# Editing a nanobody against a starfish SRCR domain

A loop tyrosine, next to a glutamate and near a pair of aspartates, marks this site on the target, the SRCR domain of a scavenger receptor cysteine-rich superfamily protein from Patiria pectinifera. The binder is a nanobody. All structures and outcomes here are computed, with each edit's effect inferred from a predicted complex and never measured.

Target sequence: LRLAGGRTPLEGRVEVFHDGQWGTVCDDGWDLLDAKVVCTQLGNYEALSAKCCANFGQGTGPILIDGLACNGNEDLIEDCRHEGWGSHNCQHYEDAGVVCT

Starting nanobody: QVQLVESGGGLVQPGGSLRLSCVASGFTGEVIADNWFRQAPGKEREFVAGVDVVRGIPYYADSVKGRFTVSRDDAKNTVYLQMNSLKPEDTGVYYCKRKSSEGLRVLWGQGTQVTVSS

Numbering is sequential along each chain, with no antibody scheme. The tyrosine is the target's Tyr93, and the nearby acids are its Asp27, Asp28 and Glu94. Every edit is made to the binder, on the running best, which at first is the starting nanobody.

## G50Y/V51Y

The binder's Gly50 and Val51, in CDR2, only graze the target's Tyr93. Compared with the running best, the binder carrying G50Y/V51Y shows a predicted loss of affinity. No reliable pose emerges. Two large rings may crowd this spot, though neither is tested alone.

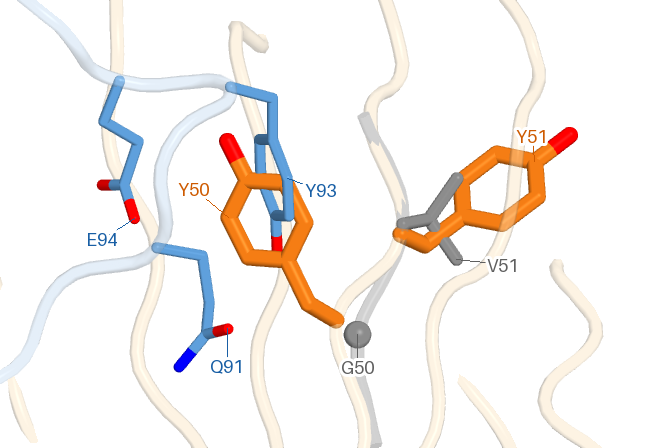
G50Y/V51Y is laid onto the earlier pose near the target's Gln91, Tyr93 and Glu94, with old side chains gray, new ones orange and target residues blue. Dashes in these pictures mark polar contacts in a single prediction; some don't hold up in repeat predictions, and the text doesn't count them.

## R55N/Y59F

In CDR2, Arg55 hydrogen-bonds to the backbone of the target's Cys53 and Ala54, while Tyr59 hydrogen-bonds to the target's Gln58 and rests against Tyr93. With R55N/Y59F, the binder likely ranks below the running best in predicted binding. Its placement is uncertain. Asparagine lacks arginine's reach and phenylalanine lacks tyrosine's hydroxyl, so either edit could cost hydrogen bonds.

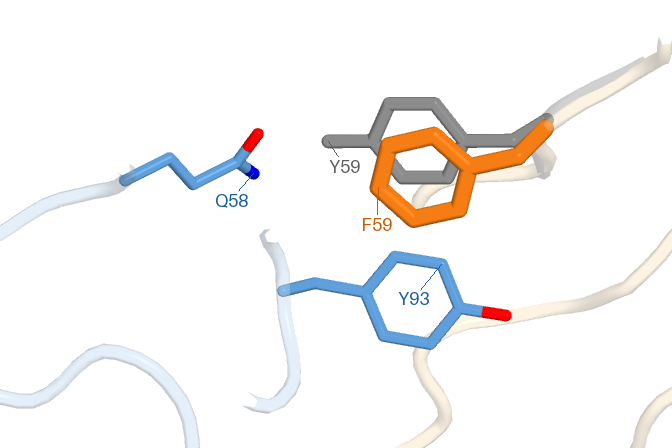
Y59F is overlaid on the earlier pose beside the target's Gln58 and Tyr93.

## N35S/Y59L/K97N/L104I

The binder's Asn35, in CDR1, hydrogen-bonds to the target's Tyr93 and Glu94, and Tyr59 meets Gln58 and Tyr93. In CDR3, Lys97 forms a salt bridge with the target's Asp28, lies against Asn89 and hydrogen-bonds to its backbone. The binder's Leu104 covers the target's Asp27, Trp30 and Cys52 and shares a backbone hydrogen bond with its Gly29.

Owing to these edits, the modelled complex weakens. There is no dependable pose to inspect. Losing the positive charge beside Asp28 is one plausible cause among several.

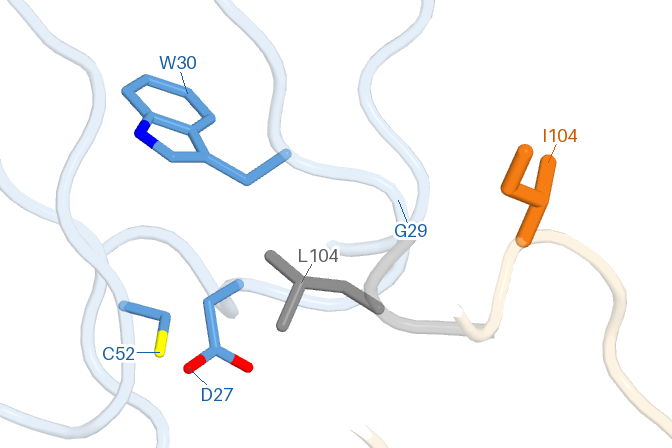
L104I is superimposed on the earlier pose among the target's Asp27, Gly29, Trp30 and Cys52.

## R55L

This edit changes only the binder's Arg55, which bonds to the target backbone at Cys53 and Ala54. R55L is a large predicted loss for binding, and the binder has no settled position. Leucine's side chain cannot donate hydrogen bonds, which suggests that this spot needs arginine's polar tip.

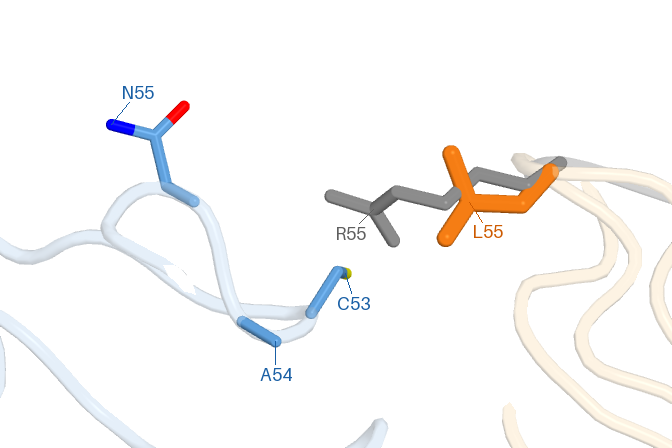
R55L is placed on the earlier pose next to the target's Cys53, Ala54 and Asn55.

## L104H

The binder's Leu104 lies across the target's Asp27, Trp30 and Cys52, backbone to backbone with Gly29. Relative to the running best, the binder carrying L104H shows lower predicted affinity. The pose is unreliable, so the contacts offer no explanation. Histidine may simply fit this surface less well.

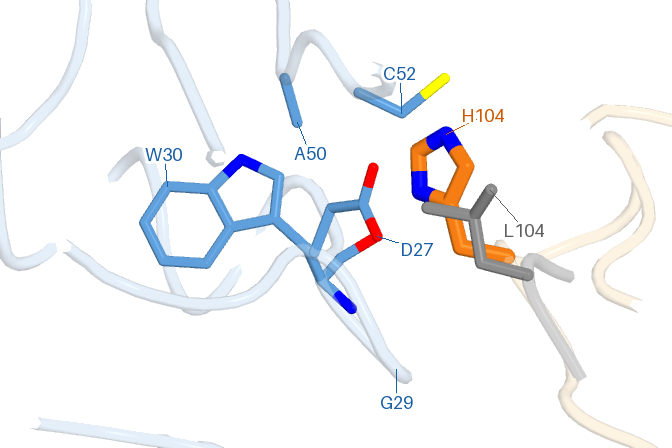
L104H is shown with the target's Asp27, Gly29, Trp30, Ala50 and Cys52.

## K99Y

Lys99, in CDR3, lies along the target's Asp27 and Asp28 and forms salt bridges with both of them and with Glu94. With K99Y, the binder is expected to bind far more weakly than the running best. No convincing pose remains. Lysine's flexible, positively charged side chain suits a cluster of carboxylates, and a neutral ring probably leaves their charge uncompensated.

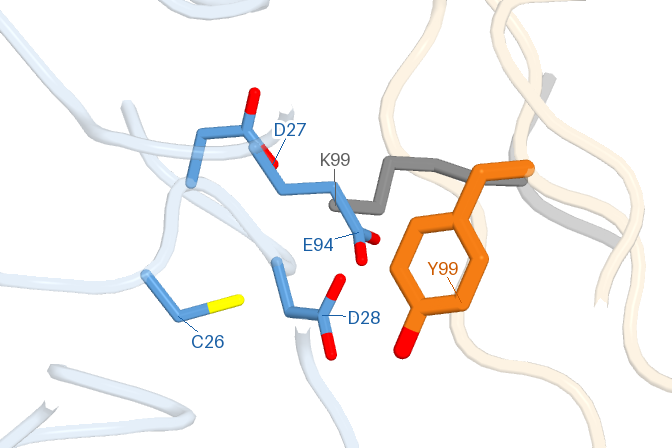
K99Y is laid onto the earlier pose by the target's Cys26, Asp27, Asp28 and Glu94.

## I32Y/N35F/Y59K/L104F

Ile32, in CDR1, leans on the target's Cys53. The binder's Asn35 and Tyr59 both engage the target's Tyr93, and Leu104 covers the patch around Trp30. Owing to these edits, the predicted complex weakens, and its arrangement is unclear. Added bulk or lost hydrogen bonds could be responsible, but the edits cannot be separated.

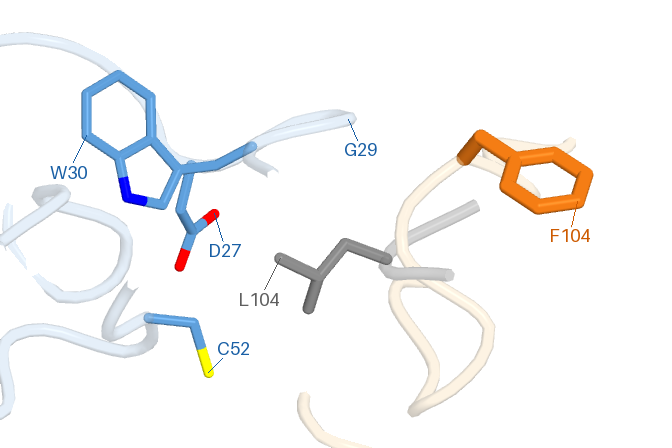
L104F is overlaid on the earlier pose with the target's Asp27, Gly29, Trp30 and Cys52.

## V54W

Val54, in CDR2, sits against the target's Cys53. V54W is a computed loss for binding and yields no trustworthy pose. Tryptophan may be too large for a contact that a compact valine already makes.

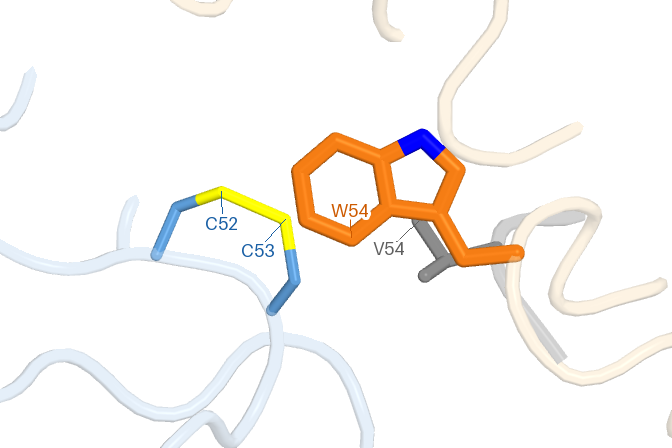
V54W is superimposed on the earlier pose near the target's Cys52 and Cys53.

## A33S

Ala33, in CDR1, just brushes the target's Tyr93. Compared with the running best, the binder carrying A33S shows a predicted gain in affinity, and it becomes the new running best. Ser33 lightly touches the target's Tyr93 and Glu94. A small hydroxyl may suit these polar neighbours, but no clear new bond explains the gain.

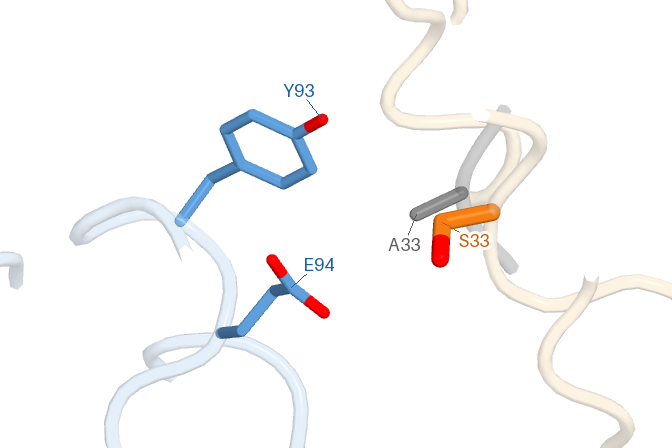
A33S is shown beside the target's Tyr93 and Glu94.

## R55L/L104N

The binder's Arg55 still bonds to the target backbone at Cys53 and Ala54. Its Leu104 rests on the target's Trp30 and Cys52 and pairs with the Gly29 backbone. With R55L/L104N, the binder likely ranks far below the running best in predicted binding, and it cannot be placed reliably. R55L already causes a large predicted loss alone, so this says little about Asn104.

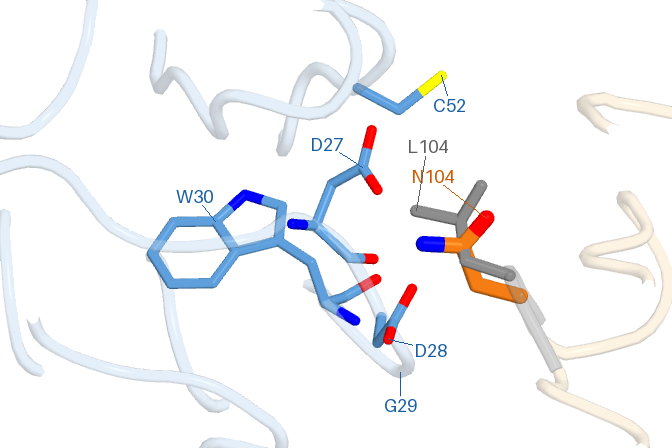
L104N is set on the earlier pose among the target's Asp27, Asp28, Gly29, Trp30 and Cys52.

## I32L/S100G/G103N/L104N

The binder's Ile32 contacts the target's Cys53. In CDR3, Ser100 has no lasting contact, Gly103 skims the target's Gly29 and Trp30, and Leu104 meets those residues and Cys52. Owing to these edits, the modelled complex strengthens, and all of them are carried forward.

Leu32 now reaches the target's Cys52 as well as Cys53. Asn104 keeps the backbone bond to the target's Gly29, presses against that residue and adds a hydrogen bond to the Trp30 backbone. Asn103 grazes the target's Gly29, Trp30 and Asp31, while Gly100 makes no stable contact. The extra packing or the new bond may help, but no single edit can take the credit.

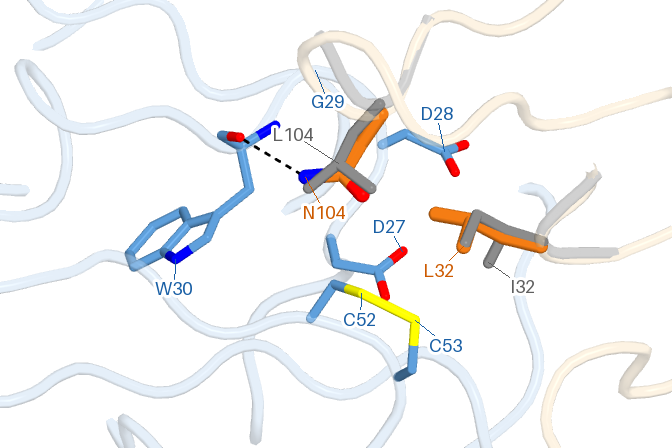
L104N and I32L are shown with the target's Asp27, Asp28, Gly29, Trp30, Cys52 and Cys53.

## G29D/E102V

Neither the binder's own Gly29, in CDR1, nor its Glu102, in CDR3, touches the target consistently. G29D/E102V is a predicted gain for binding, and both edits join the running best. The new residues make no lasting contact either, and Leu32 loses its hold on the target's Cys52. The contacts do not explain this gain, though an indirect effect on loop shape is possible.

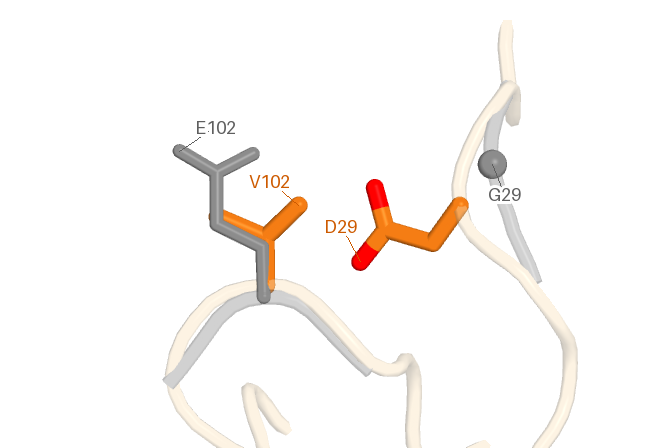
G29D/E102V is shown with no target residue close enough to draw.

## L32I/N35L/D52K/R55Q

The binder's Leu32 rests on the target's Cys53, and Arg55 bonds to the backbone there and at Ala54. Its Asn35 hydrogen-bonds to the target's Tyr93, which CDR2's Asp52 lies against. Relative to the running best, the binder carrying these edits shows a large drop in predicted affinity. No dependable pose results. Losing Arg55 could be enough, but the contacts around Tyr93 are altered too.

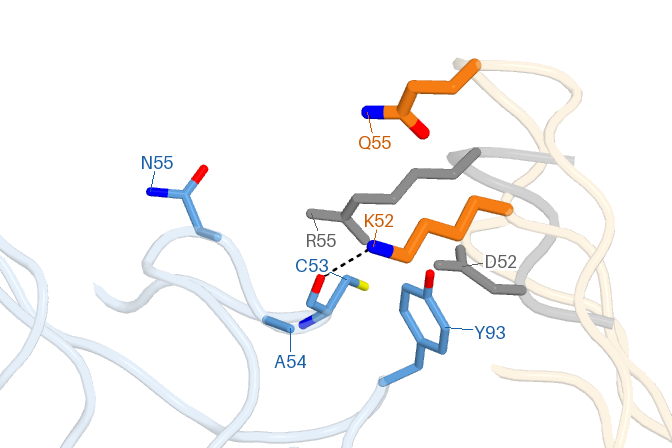
D52K and R55Q are shown with the target's Cys53, Ala54, Asn55 and Tyr93.

## R55L on the current background

The binder's Arg55, still bonded to the backbone of the target's Cys53 and Ala54, is again changed alone. With R55L, the binder is expected to rank far below the running best.

This time there is a pose to read, and Leu55 has no persistent contact in it. The binder's Val54 also leaves the target's Cys53, and Lys97 loses both its hydrogen bond and its packing with the target's Asn89. The arginine therefore seems to steady the interface well beyond its own contacts.

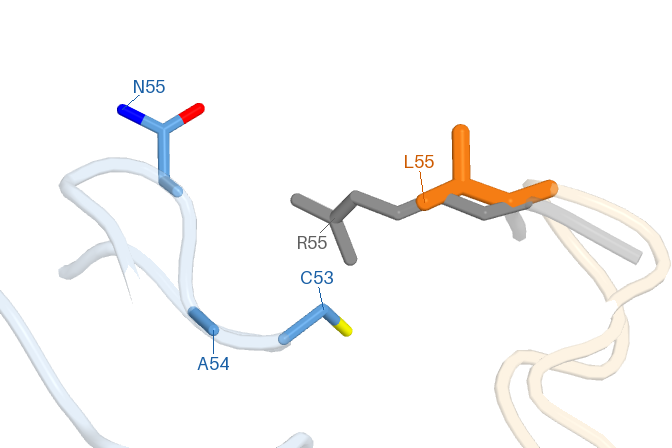
R55L is shown near the target's Cys53, Ala54 and Asn55.

## D52S

The binder's Asp52 lies against the target's Tyr93. Owing to D52S, the predicted complex weakens.

Ser52 no longer holds a target contact, and the interface rearranges. The binder's Phe37, Ile57 and Tyr59 gain packing with the target's Cys90, Tyr93 and Gln91, respectively. Meanwhile, hydrogen bonds from its Asn35 to the target's Tyr93 and from its Tyr59 to Gln58 disappear, as does Val54's contact with Cys53. Asp52 probably helps seat Tyr93, and the new packing apparently cannot replace what is lost.

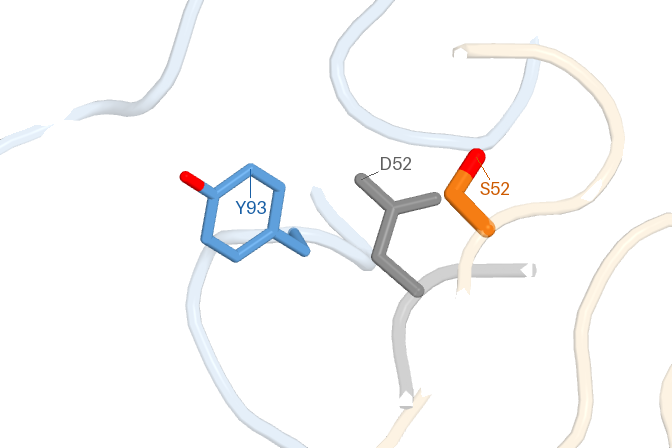
D52S is shown beside the target's Tyr93.

## N104Y

The binder's Asn104 sits against the target's Gly29 and hydrogen-bonds to the backbone of Gly29 and Trp30. N104Y is a computed gain for binding and is carried forward.

Tyr104 keeps the backbone bond to the target's Gly29, spreads over Trp30, Lys51 and Cys52, and hydrogen-bonds to the Ala50 backbone. Elsewhere, the binder's Lys97 stops packing against the target's Asn89. Tyrosine probably helps by combining a broad face with a hydroxyl that reaches the target's strand. A ring alone seems insufficient, since histidine lowers predicted binding in an earlier background.

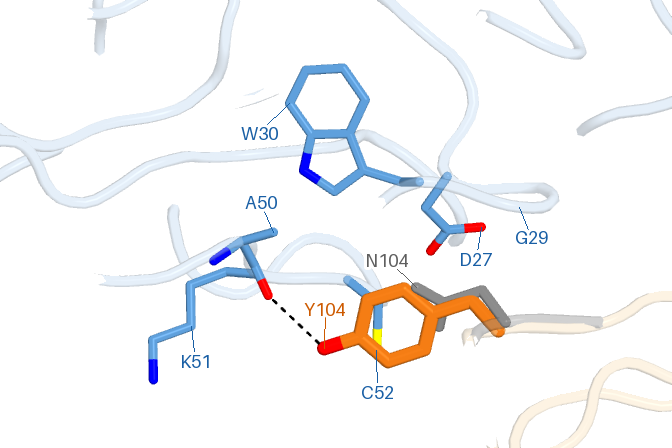
N104Y is shown among the target's Asp27, Gly29, Trp30, Ala50, Lys51 and Cys52.

## V51I/R55L/Y59N/K99V

The binder's Val51 grazes the target's Tyr93, Arg55 bonds to the Cys53 and Ala54 backbone, Tyr59 engages Gln58 and Tyr93, and Lys99 pairs with the acidic cluster. Compared with the running best, the binder carrying these edits shows a large predicted loss of affinity. Its pose is unresolved. The loss of Arg55 and Lys99 is the likely cause, since replacing either alone is costly in the predictions.

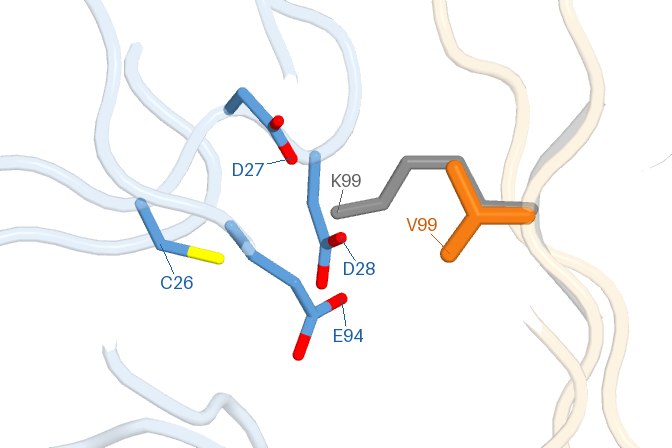
K99V is laid onto the earlier pose by the target's Cys26, Asp27, Asp28 and Glu94.

## What this target wants from a binder

The best design overall carries G29D/I32L/A33S/S100G/E102V/G103N/L104Y relative to the start. Its predicted binding is far better, and its interface is modelled with confidence.

Final nanobody: QVQLVESGGGLVQPGGSLRLSCVASGFTDEVLSDNWFRQAPGKEREFVAGVDVVRGIPYYADSVKGRFTVSRDDAKNTVYLQMNSLKPEDTGVYYCKRKGSVNYRVLWGQGTQVTVSS

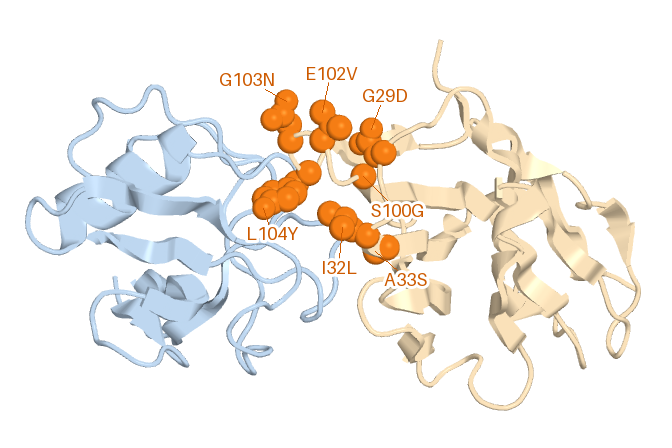
The whole final complex is shown with the target pale blue, the binder pale orange and the side chains that differ from the start as orange spheres.

The predictions favor positive charge facing the target's Asp27, Asp28 and Glu94, supplied by the binder's Lys99 and Lys97, although Lys97 is never edited alone. They also favor Arg55 as a long hydrogen-bond donor to the target backbone at Cys53 and Ala54. At binder position 104, they prefer tyrosine, which covers the target's Trp30, Lys51 and Cys52 and bonds to the Ala50 backbone.

Around the target's Tyr93, the models favor the binder's Asp52 and a small, polar Ser33. Asn35 and Tyr59 add hydrogen bonds there and to the target's Gln58, but are tested only in combinations. The binder's aliphatic Leu32 and Val54 cover the target's Cys53, and Val106 rests on Asp28. Framework Phe37, Phe47 and Trp108, which go unedited, meet the target's Asn89 and Gln91.

Above all, the predictions argue against giving up the binder's Arg55 or Lys99. They also discourage shortening Asp52 to serine, placing histidine at 104, or crowding CDR2 with tryptophan at 54 or paired tyrosines at 50 and 51.